# Designing a minibinder against archaeal cytidylate kinase

The target is cytidylate kinase from Archaea.

Target sequence: MIITISGMPGSGKSTVGRMLARHLKMKYYCIGDMRRKMADDLGMNLAEFNKLGEKEDFTDRQVDEFQEKLGRKEDNFVIVGRTSYHFIPHSVKIFLDVNLEEGARRIFSQKRENENFKSLQDAIESIKLRDESDAKRYLKYYGINIADPKNFDLVIDTTHMPIEKIVDKIAGFVSRERSKDF

Starting binder: MSEEELIEALRDFLSLRTGYYARKMPGESSNSPIYDPDGLSPEEMAKLKKYMRKPVKELLRRLAKEEQ

The two are predicted to dock like this:
Amino acid sequence: MIITISGMPGSGKSTVGRMLARHLKMKYYCIGDMRRKMADDLGMNLAEFNKLGEKEDFTDRQVDEFQEKLGRKEDNFVIVGRTSYHFIPHSVKIFLDVNLEEGARRIFSQKRENENFKSLQDAIESIKLRDESDAKRYLKYYGINIADPKNFDLVIDTTHMPIEKIVDKIAGFVSRERSKDF
Amino acid sequence: MSEEELIEALRDFLSLRTGYYARKMPGESSNSPIYDPDGLSPEEMAKLKKYMRKPVKELLRRLAKEEQ
Repeated sequence: MIITISGMPGSGKSTVGRMLARHLKMKYYCIGDMRRKMADDLGMNLAEFNKLGEKEDFTDRQVDEFQEKLGRKEDNFVIVGRTSYHFIPHSVKIFLDVNLEEGARRIFSQKRENENFKSLQDAIESIKLRDESDAKRYLKYYGINIADPKNFDLVIDTTHMPIEKIVDKIAGFVSRERSKDF
Repeated sequence: MSEEELIEALRDFLSLRTGYYARKMPGESSNSPIYDPDGLSPEEMAKLKKYMRKPVKELLRRLAKEEQ
């Protein structure tokens, strides 16, 4: 079984993905972390890397071809990525939603080394810019709407839901899908 | 180096490392290299990053200017 987790910025998808993988004893992959490392190796931050990607498709193609190969060659993993549902079509497809203000608050409070914001409003603006860039690139290069709920098998609004409850809800859903595979 | 040559060099550089970036076990350090038989050594990587630093900064400067 392969589980793909997409979601809005600040929805908790990376944390949920790690916890779910640990709970189910599955491998864990995160496309966002991969893209950040690629950007760092080029001497760019993620925003600059995404901006280059609006003109050049290779910043997305490299990662997306890897996802497709991974889905063909490996099993028993959770992967977090906004396009993972598309490139691994046989996966169980999860989407984590969150309202913009709550998502921004979660990101603002995380105080990462590379993403320290001066205010909540700066975090909101940063999320809008990231979301707009992602939407442009994925529509341009693949013709897909990554926010369309019809793409997914399970959609969870995380705005007022603790991480543990989100993980339990996904685990329950996946348990029914695992029963079908046996 | 032309902009086209720089773009091609960046593409080739990332293609050498894509599998390297993606494979992490839960709890592993993000800075640990994963074996890649077609990959570059740490010394070769440092040398290539140093070579590309100025061209990449100029590219980023042009991209920022185009938004204005």

Every structure and binding outcome here is a computer prediction, not a measurement.

## Variant 1

Problem: Binder Asn31 lies in a loop, without steady target contact. Is predicted binding better after Asn31Trp, or not?

Solution: Not. It's worse, and no reliable pose emerges. The contacts do not explain why.

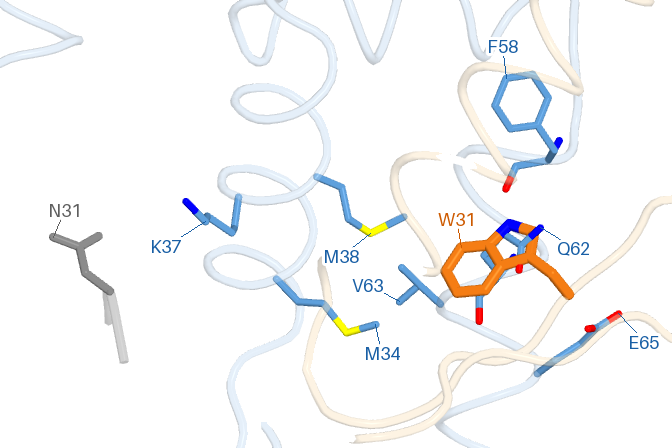
Asn31Trp near target Met34, Met38 and Phe58, overlaid on the earlier pose, with the old side chain gray, the new one orange and target residues blue. Throughout, dashed lines are the polar contacts of just the one model drawn; the text counts only contacts that most of the models share.

## Variant 2

Problem: In the binder's second helix, Leu59 grazes target Leu52 and Glu67 forms a salt bridge with target Lys51. Evaluate the effect of Leu59Phe with Glu67Lys on predicted affinity.

Solution: Predicted affinity decreases, and the binder's placement becomes uncertain. Lys67 may repel the target lysine, or phenylalanine may fit poorly; the two cannot be separated.

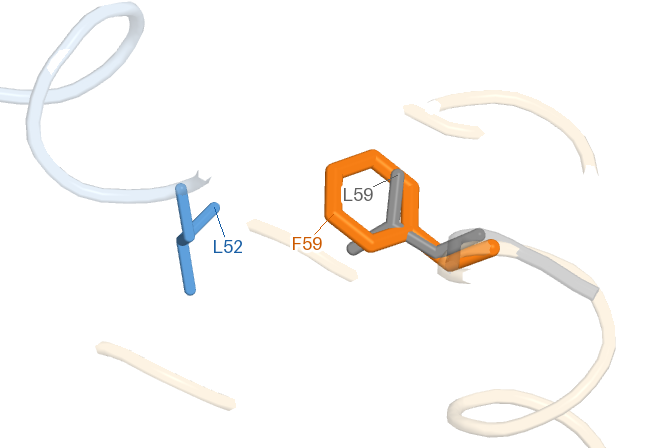
Leu59Phe beside target Leu52.

## Variant 3

Problem: Leu10, in the binder's first helix, rests against target Leu42 and Phe58. With Leu10Phe, would the binder be expected to hold on more firmly?

Solution: No, less firmly, and without a dependable pose. The ring is hydrophobic but perhaps too bulky for this spot.

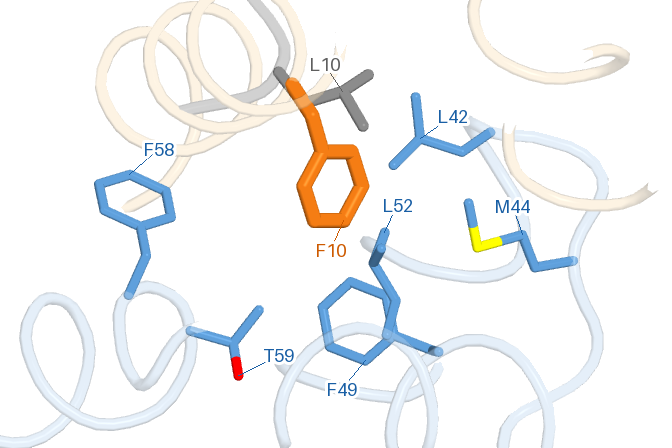
Leu10Phe among target Leu42, Met44, Leu52 and Phe58.

## Variant 4

Problem: Does Leu10Gln, at the same binder position against target Leu42 and Phe58, leave predicted binding intact?

Solution: No, it impairs it, again leaving the pose unresolved. Glutamine is near leucine's size but polar, so this site seems to require both the right shape and a nonpolar surface.

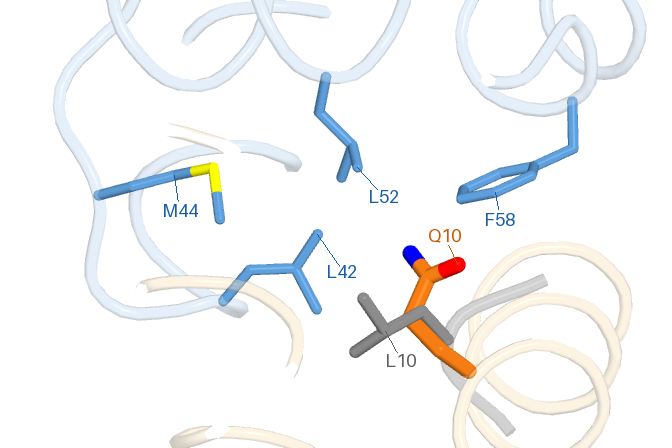
Leu10Gln near target Leu42 and Phe58.

## Variant 5

Problem: In the binder's first helix, Thr18 touches target Phe66. Tyr21 covers target Met34, Lys37, Met38 and Asp41, hydrogen bonding to the last. What does Thr18Val with Tyr21Glu do to predicted affinity?

Solution: It raises it greatly, making this variant the current lead. The pose shifts: Val18 meets target Met38 as well as Phe66, Glu21 touches only target Lys37, and binder Arg11 and Arg17 gain packing against target Gln62 and Lys37, respectively. Trading a hydroxyl for a methyl probably suits the greasy patch, while glutamate may complement the lysine's charge. Neither substitution can take sole credit.

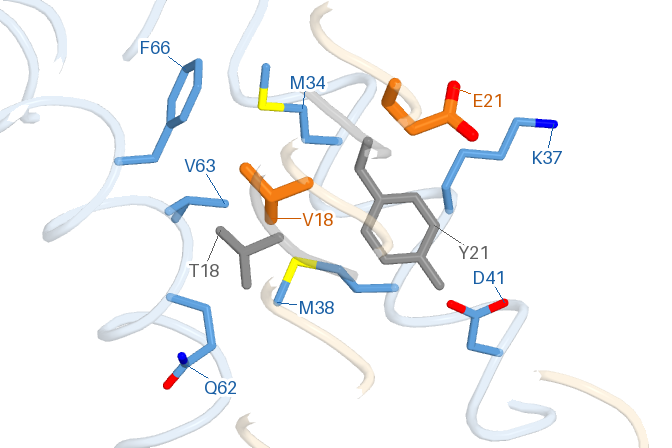
Thr18Val and Tyr21Glu facing target Lys37, Met38, Asp41 and Phe66.

## Variant 6

Problem: Binder Arg11 forms a salt bridge with target Asp57, packs against Phe58 and Gln62, and makes a backbone hydrogen bond with Gln62, despite the like charge of nearby Arg61. Binder Phe13 touches target Asp41. Is predicted binding better after Arg11Asn with Phe13Lys, or not?

Solution: Not. It's far worse, with no trustworthy pose. Asparagine lacks arginine's reach and charge, a plausible cause, though losing the Phe13 ring may also matter.

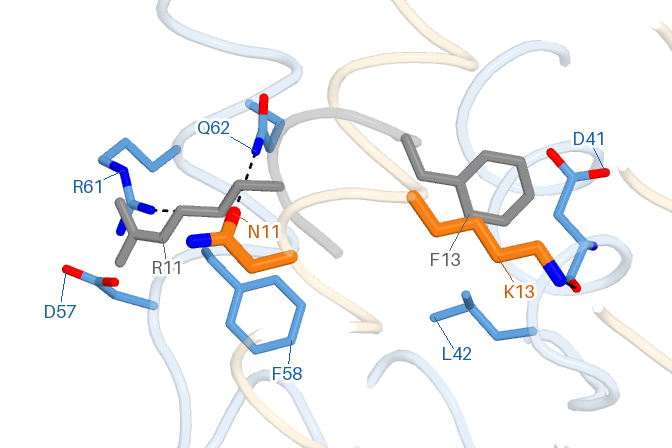
Arg11Asn and Phe13Lys near target Asp41, Asp57, Phe58 and Gln62.

## Variant 7

Problem: Binder Arg11 pairs with target Asp57, and binder Leu14 nestles among target Met38, Phe58 and Gln62. Evaluate the effect of Arg11Val with Leu14Met on predicted affinity.

Solution: Predicted affinity decreases sharply, and no convincing complex forms. Valine cannot make the salt bridge, and flexible methionine may fill leucine's space less well. Either could be responsible.

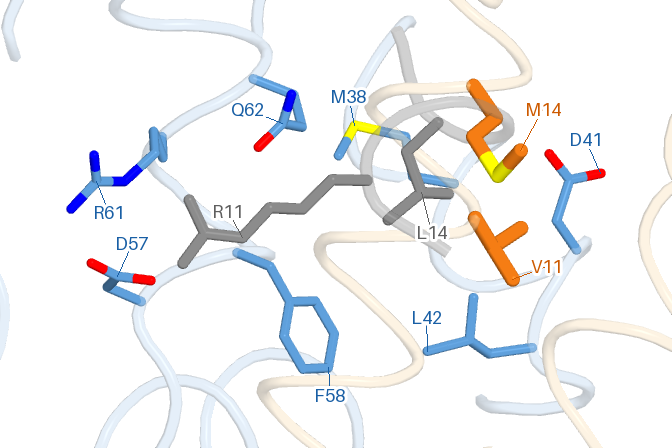
Arg11Val and Leu14Met near target Met38, Asp57, Phe58 and Gln62, overlaid on the earlier pose.

## Variant 8

Problem: Glu28, in a binder loop, just brushes target Lys27. With Glu28Asp, would the binder be expected to hold on more firmly?

Solution: No, about as firmly as before, so the current lead stays. Asp28 forms a salt bridge with target Arg22, but such a peripheral pair probably gains little over contact with water.

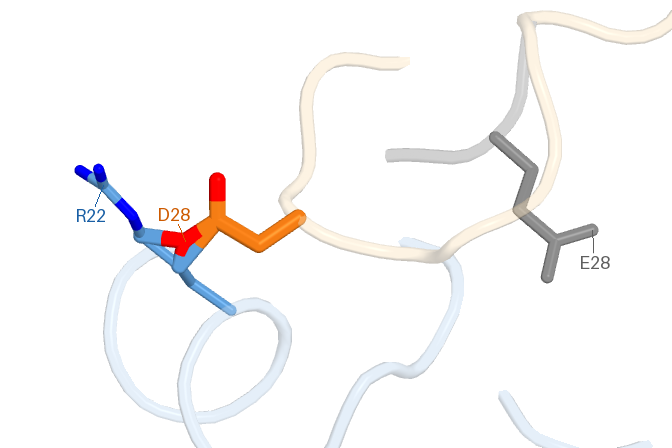
Glu28Asp beside target Arg22, with the old binder overlaid on the new pose.

## Variant 9

Problem: Binder Asn31 has no stable partner, while Leu63 in the second helix leans on target Glu56. Does Asn31Asp with Leu63Gly leave predicted binding intact?

Solution: No, it impairs it severely, and the pose becomes unreliable. Glycine removes a packing side chain and tends to destabilize helices. However, the earlier substitution at position 31 also hurt, so Asp31 may share the blame.

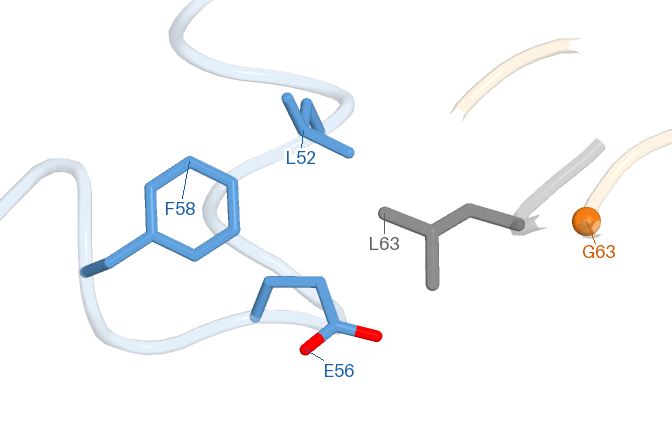
Leu63Gly near target Leu52, Glu56 and Phe58, overlaid on the earlier pose.

## Variant 10

Problem: Near the binder's C-terminus, Glu67 now lies against target Lys55 and forms a salt bridge with it. What does Glu67Gln do to predicted affinity?

Solution: Nothing meaningful; predicted affinity holds steady, and the current lead is kept. Gln67 retains the packing without the salt bridge, suggesting that this charge pair is dispensable.

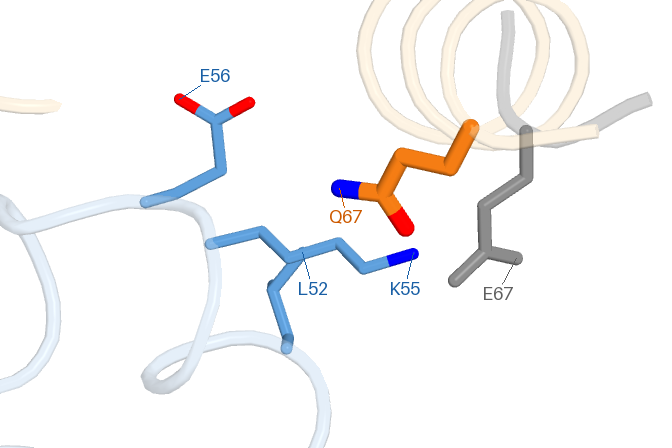
Glu67Gln beside target Lys55.

## Variant 11

Problem: Ala22, in the binder's first helix, sits against target Tyr29 and Phe66. Is predicted binding better after Ala22Ser, or not?

Solution: Not. It's much worse, and the binder finds no convincing placement. A hydroxyl is probably costly to bury against two aromatic rings, and serine also favors helices less than alanine does.

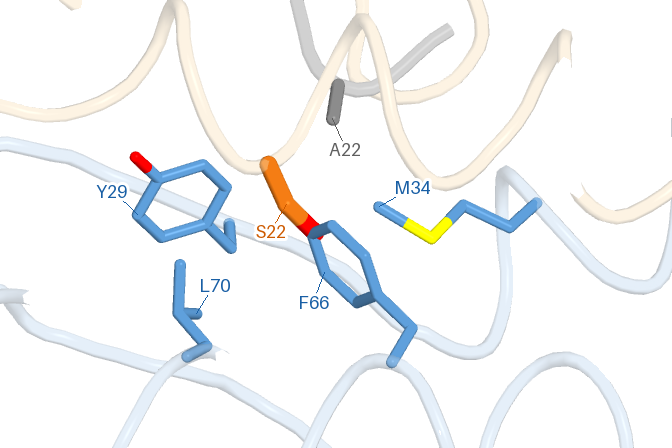
Ala22Ser near target Tyr29 and Phe66, overlaid on the earlier pose.

## Variant 12

Problem: Binder Met25, late in the first helix, lies across target Tyr29, Cys30 and Met34. Evaluate the effect of Met25Gln on predicted affinity.

Solution: Predicted affinity decreases steeply. Gln25 makes no lasting contact, and binder Ala22 and Pro26 lose their hold on target Tyr29 and Tyr28, respectively. Methionine's nonpolar chain apparently anchors this end of the helix in a way that an amide cannot.

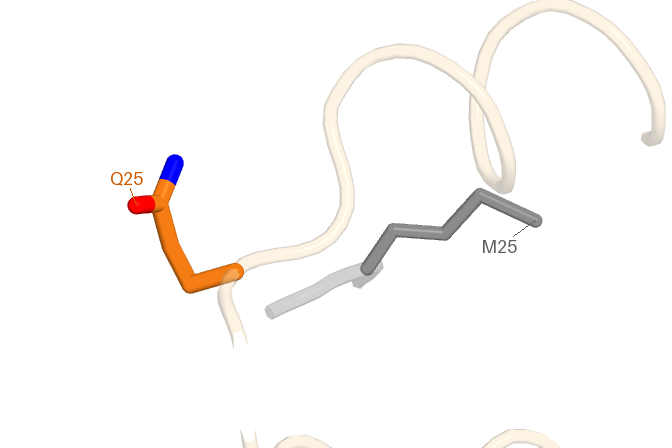
Met25Gln, with the old binder overlaid on the new pose and no target residue close enough to draw.

## Variant 13

Problem: Binder Val18 fits against target Met38 and Phe66. With Val18Tyr, would the binder be expected to hold on more firmly?

Solution: No, far less firmly. Tyr18 reaches target Met34, Lys37, Met38 and Gln62 and hydrogen bonds to Asp41, but leaves Phe66. The pose shifts, and binder Arg11 and Ser15 lose their hydrogen bonds with target Gln62. The large ring likely displaces the helix, so touching more residues need not mean a better fit.

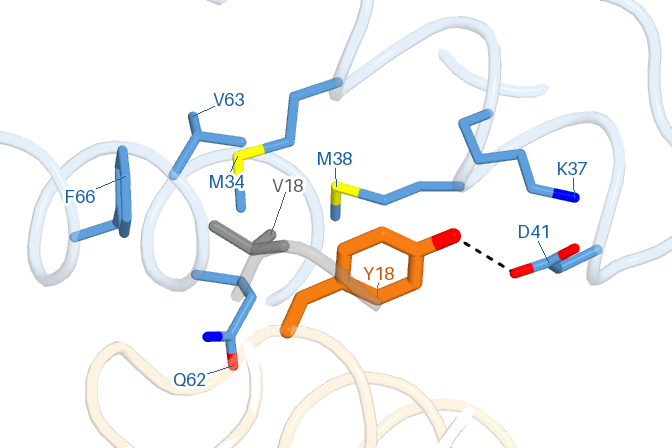
Val18Tyr among target Met38, Asp41, Gln62 and Phe66.

## Variant 14

Problem: Binder Arg11 engages target Asp57, Phe58 and Gln62, while binder Met25 covers target Tyr29, Cys30 and Met34. Does Arg11Lys with Met25Gln leave predicted binding intact?

Solution: No, it impairs it badly. In a shifted pose, Lys11 keeps only target Phe58 and Gln25 has no steady partner. Lysine does not reproduce arginine's contacts, but its own cost is unclear because Met25Gln alone is already very damaging.

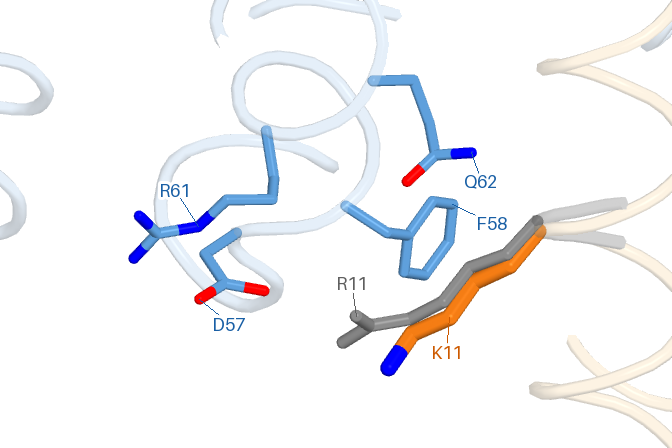
Arg11Lys near target Asp57, Phe58, Arg61 and Gln62.

## Variant 15

Problem: Pro26, at the end of the binder's first helix, touches target Tyr28. What does Pro26Gln do to predicted affinity?

Solution: It raises it, and this variant becomes the current lead. Gln26 lies against target Lys27 and Tyr29 and hydrogen bonds to the backbone of Tyr28, although binder Leu10 loses touch with target Leu42. The gain plausibly comes from an amide that can pair with the target's strand, as proline's side chain cannot.

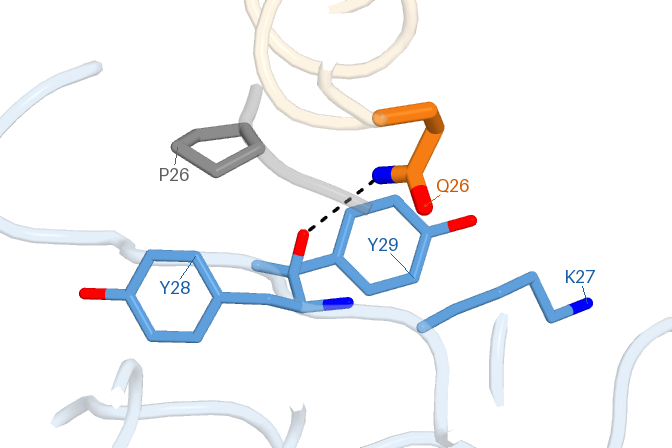
Pro26Gln beside target Lys27, Tyr28 and Tyr29, with the old binder overlaid on the new pose.

## Variant 16

Problem: Binder Glu21 rests against target Lys37. Is predicted binding better after Glu21His, or not?

Solution: Not. It's far worse. His21 keeps that contact and hydrogen bonds to target Asp41, as Tyr21 did, but binder Arg11 loses target Gln62 and binder Arg17 loses target Lys37. A negative charge here may support the surrounding contacts better than either ring.

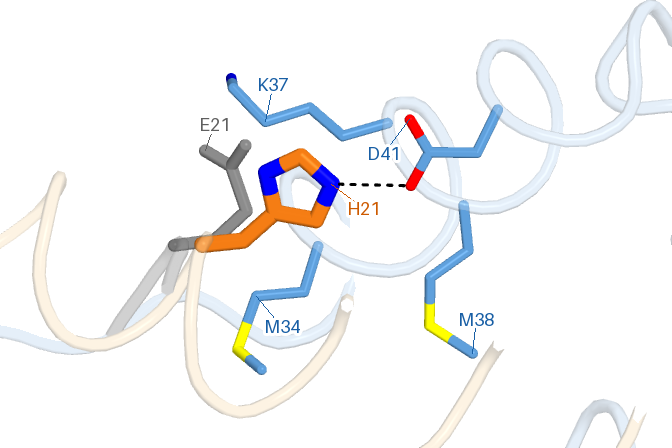
Glu21His near target Lys37 and Asp41.

## What the target wants

The best design is variant 15, which carries Thr18Val, Tyr21Glu and Pro26Gln. It has a confidently modelled interface and is predicted to bind far better than the starting binder.

Final binder: MSEEELIEALRDFLSLRVGYEARKMQGESSNSPIYDPDGLSPEEMAKLKKYMRKPVKELLRRLAKEEQ

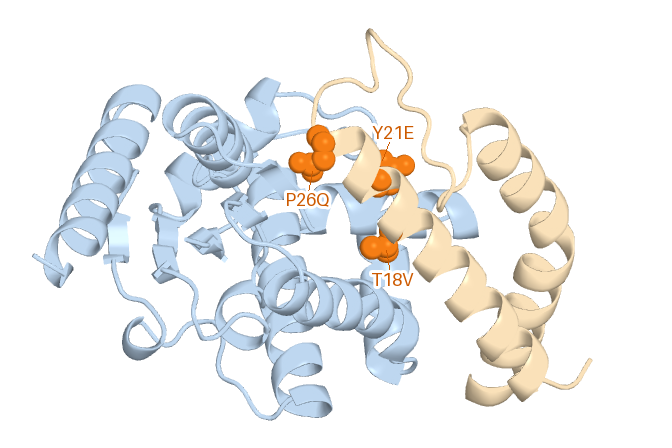
The final complex, with the target pale blue, the binder pale orange and the side chains that differ from the start as orange spheres.

The predictions favor a nonpolar stripe along the binder's first helix: Leu10 and Leu14 on target Phe58, compact Val18 on Met38 and Phe66, tiny Ala22 against Tyr29 and Phe66, and Met25 across Tyr29, Cys30 and Met34.

Polar binder residues flank it, with Arg11 at target Asp57 and Gln62, Ser15 at Gln62, Arg17 at Asp41, Glu21 beside Lys37 and Gln26 at the Tyr28 backbone. The evidence for Arg11 and Leu14 comes only from paired substitutions, and Ser15 and Arg17 are untested. The second helix adds contacts with target Asp40, Asp41, Leu42, Met44 and Glu56, while binder positions 28 and 67 tolerate conservative changes.

The predictions disfavor aromatic rings at binder positions 10, 18, 21 and 31, polar side chains at 10, 22 and 25, and new contacts gained at the expense of those with target Gln62.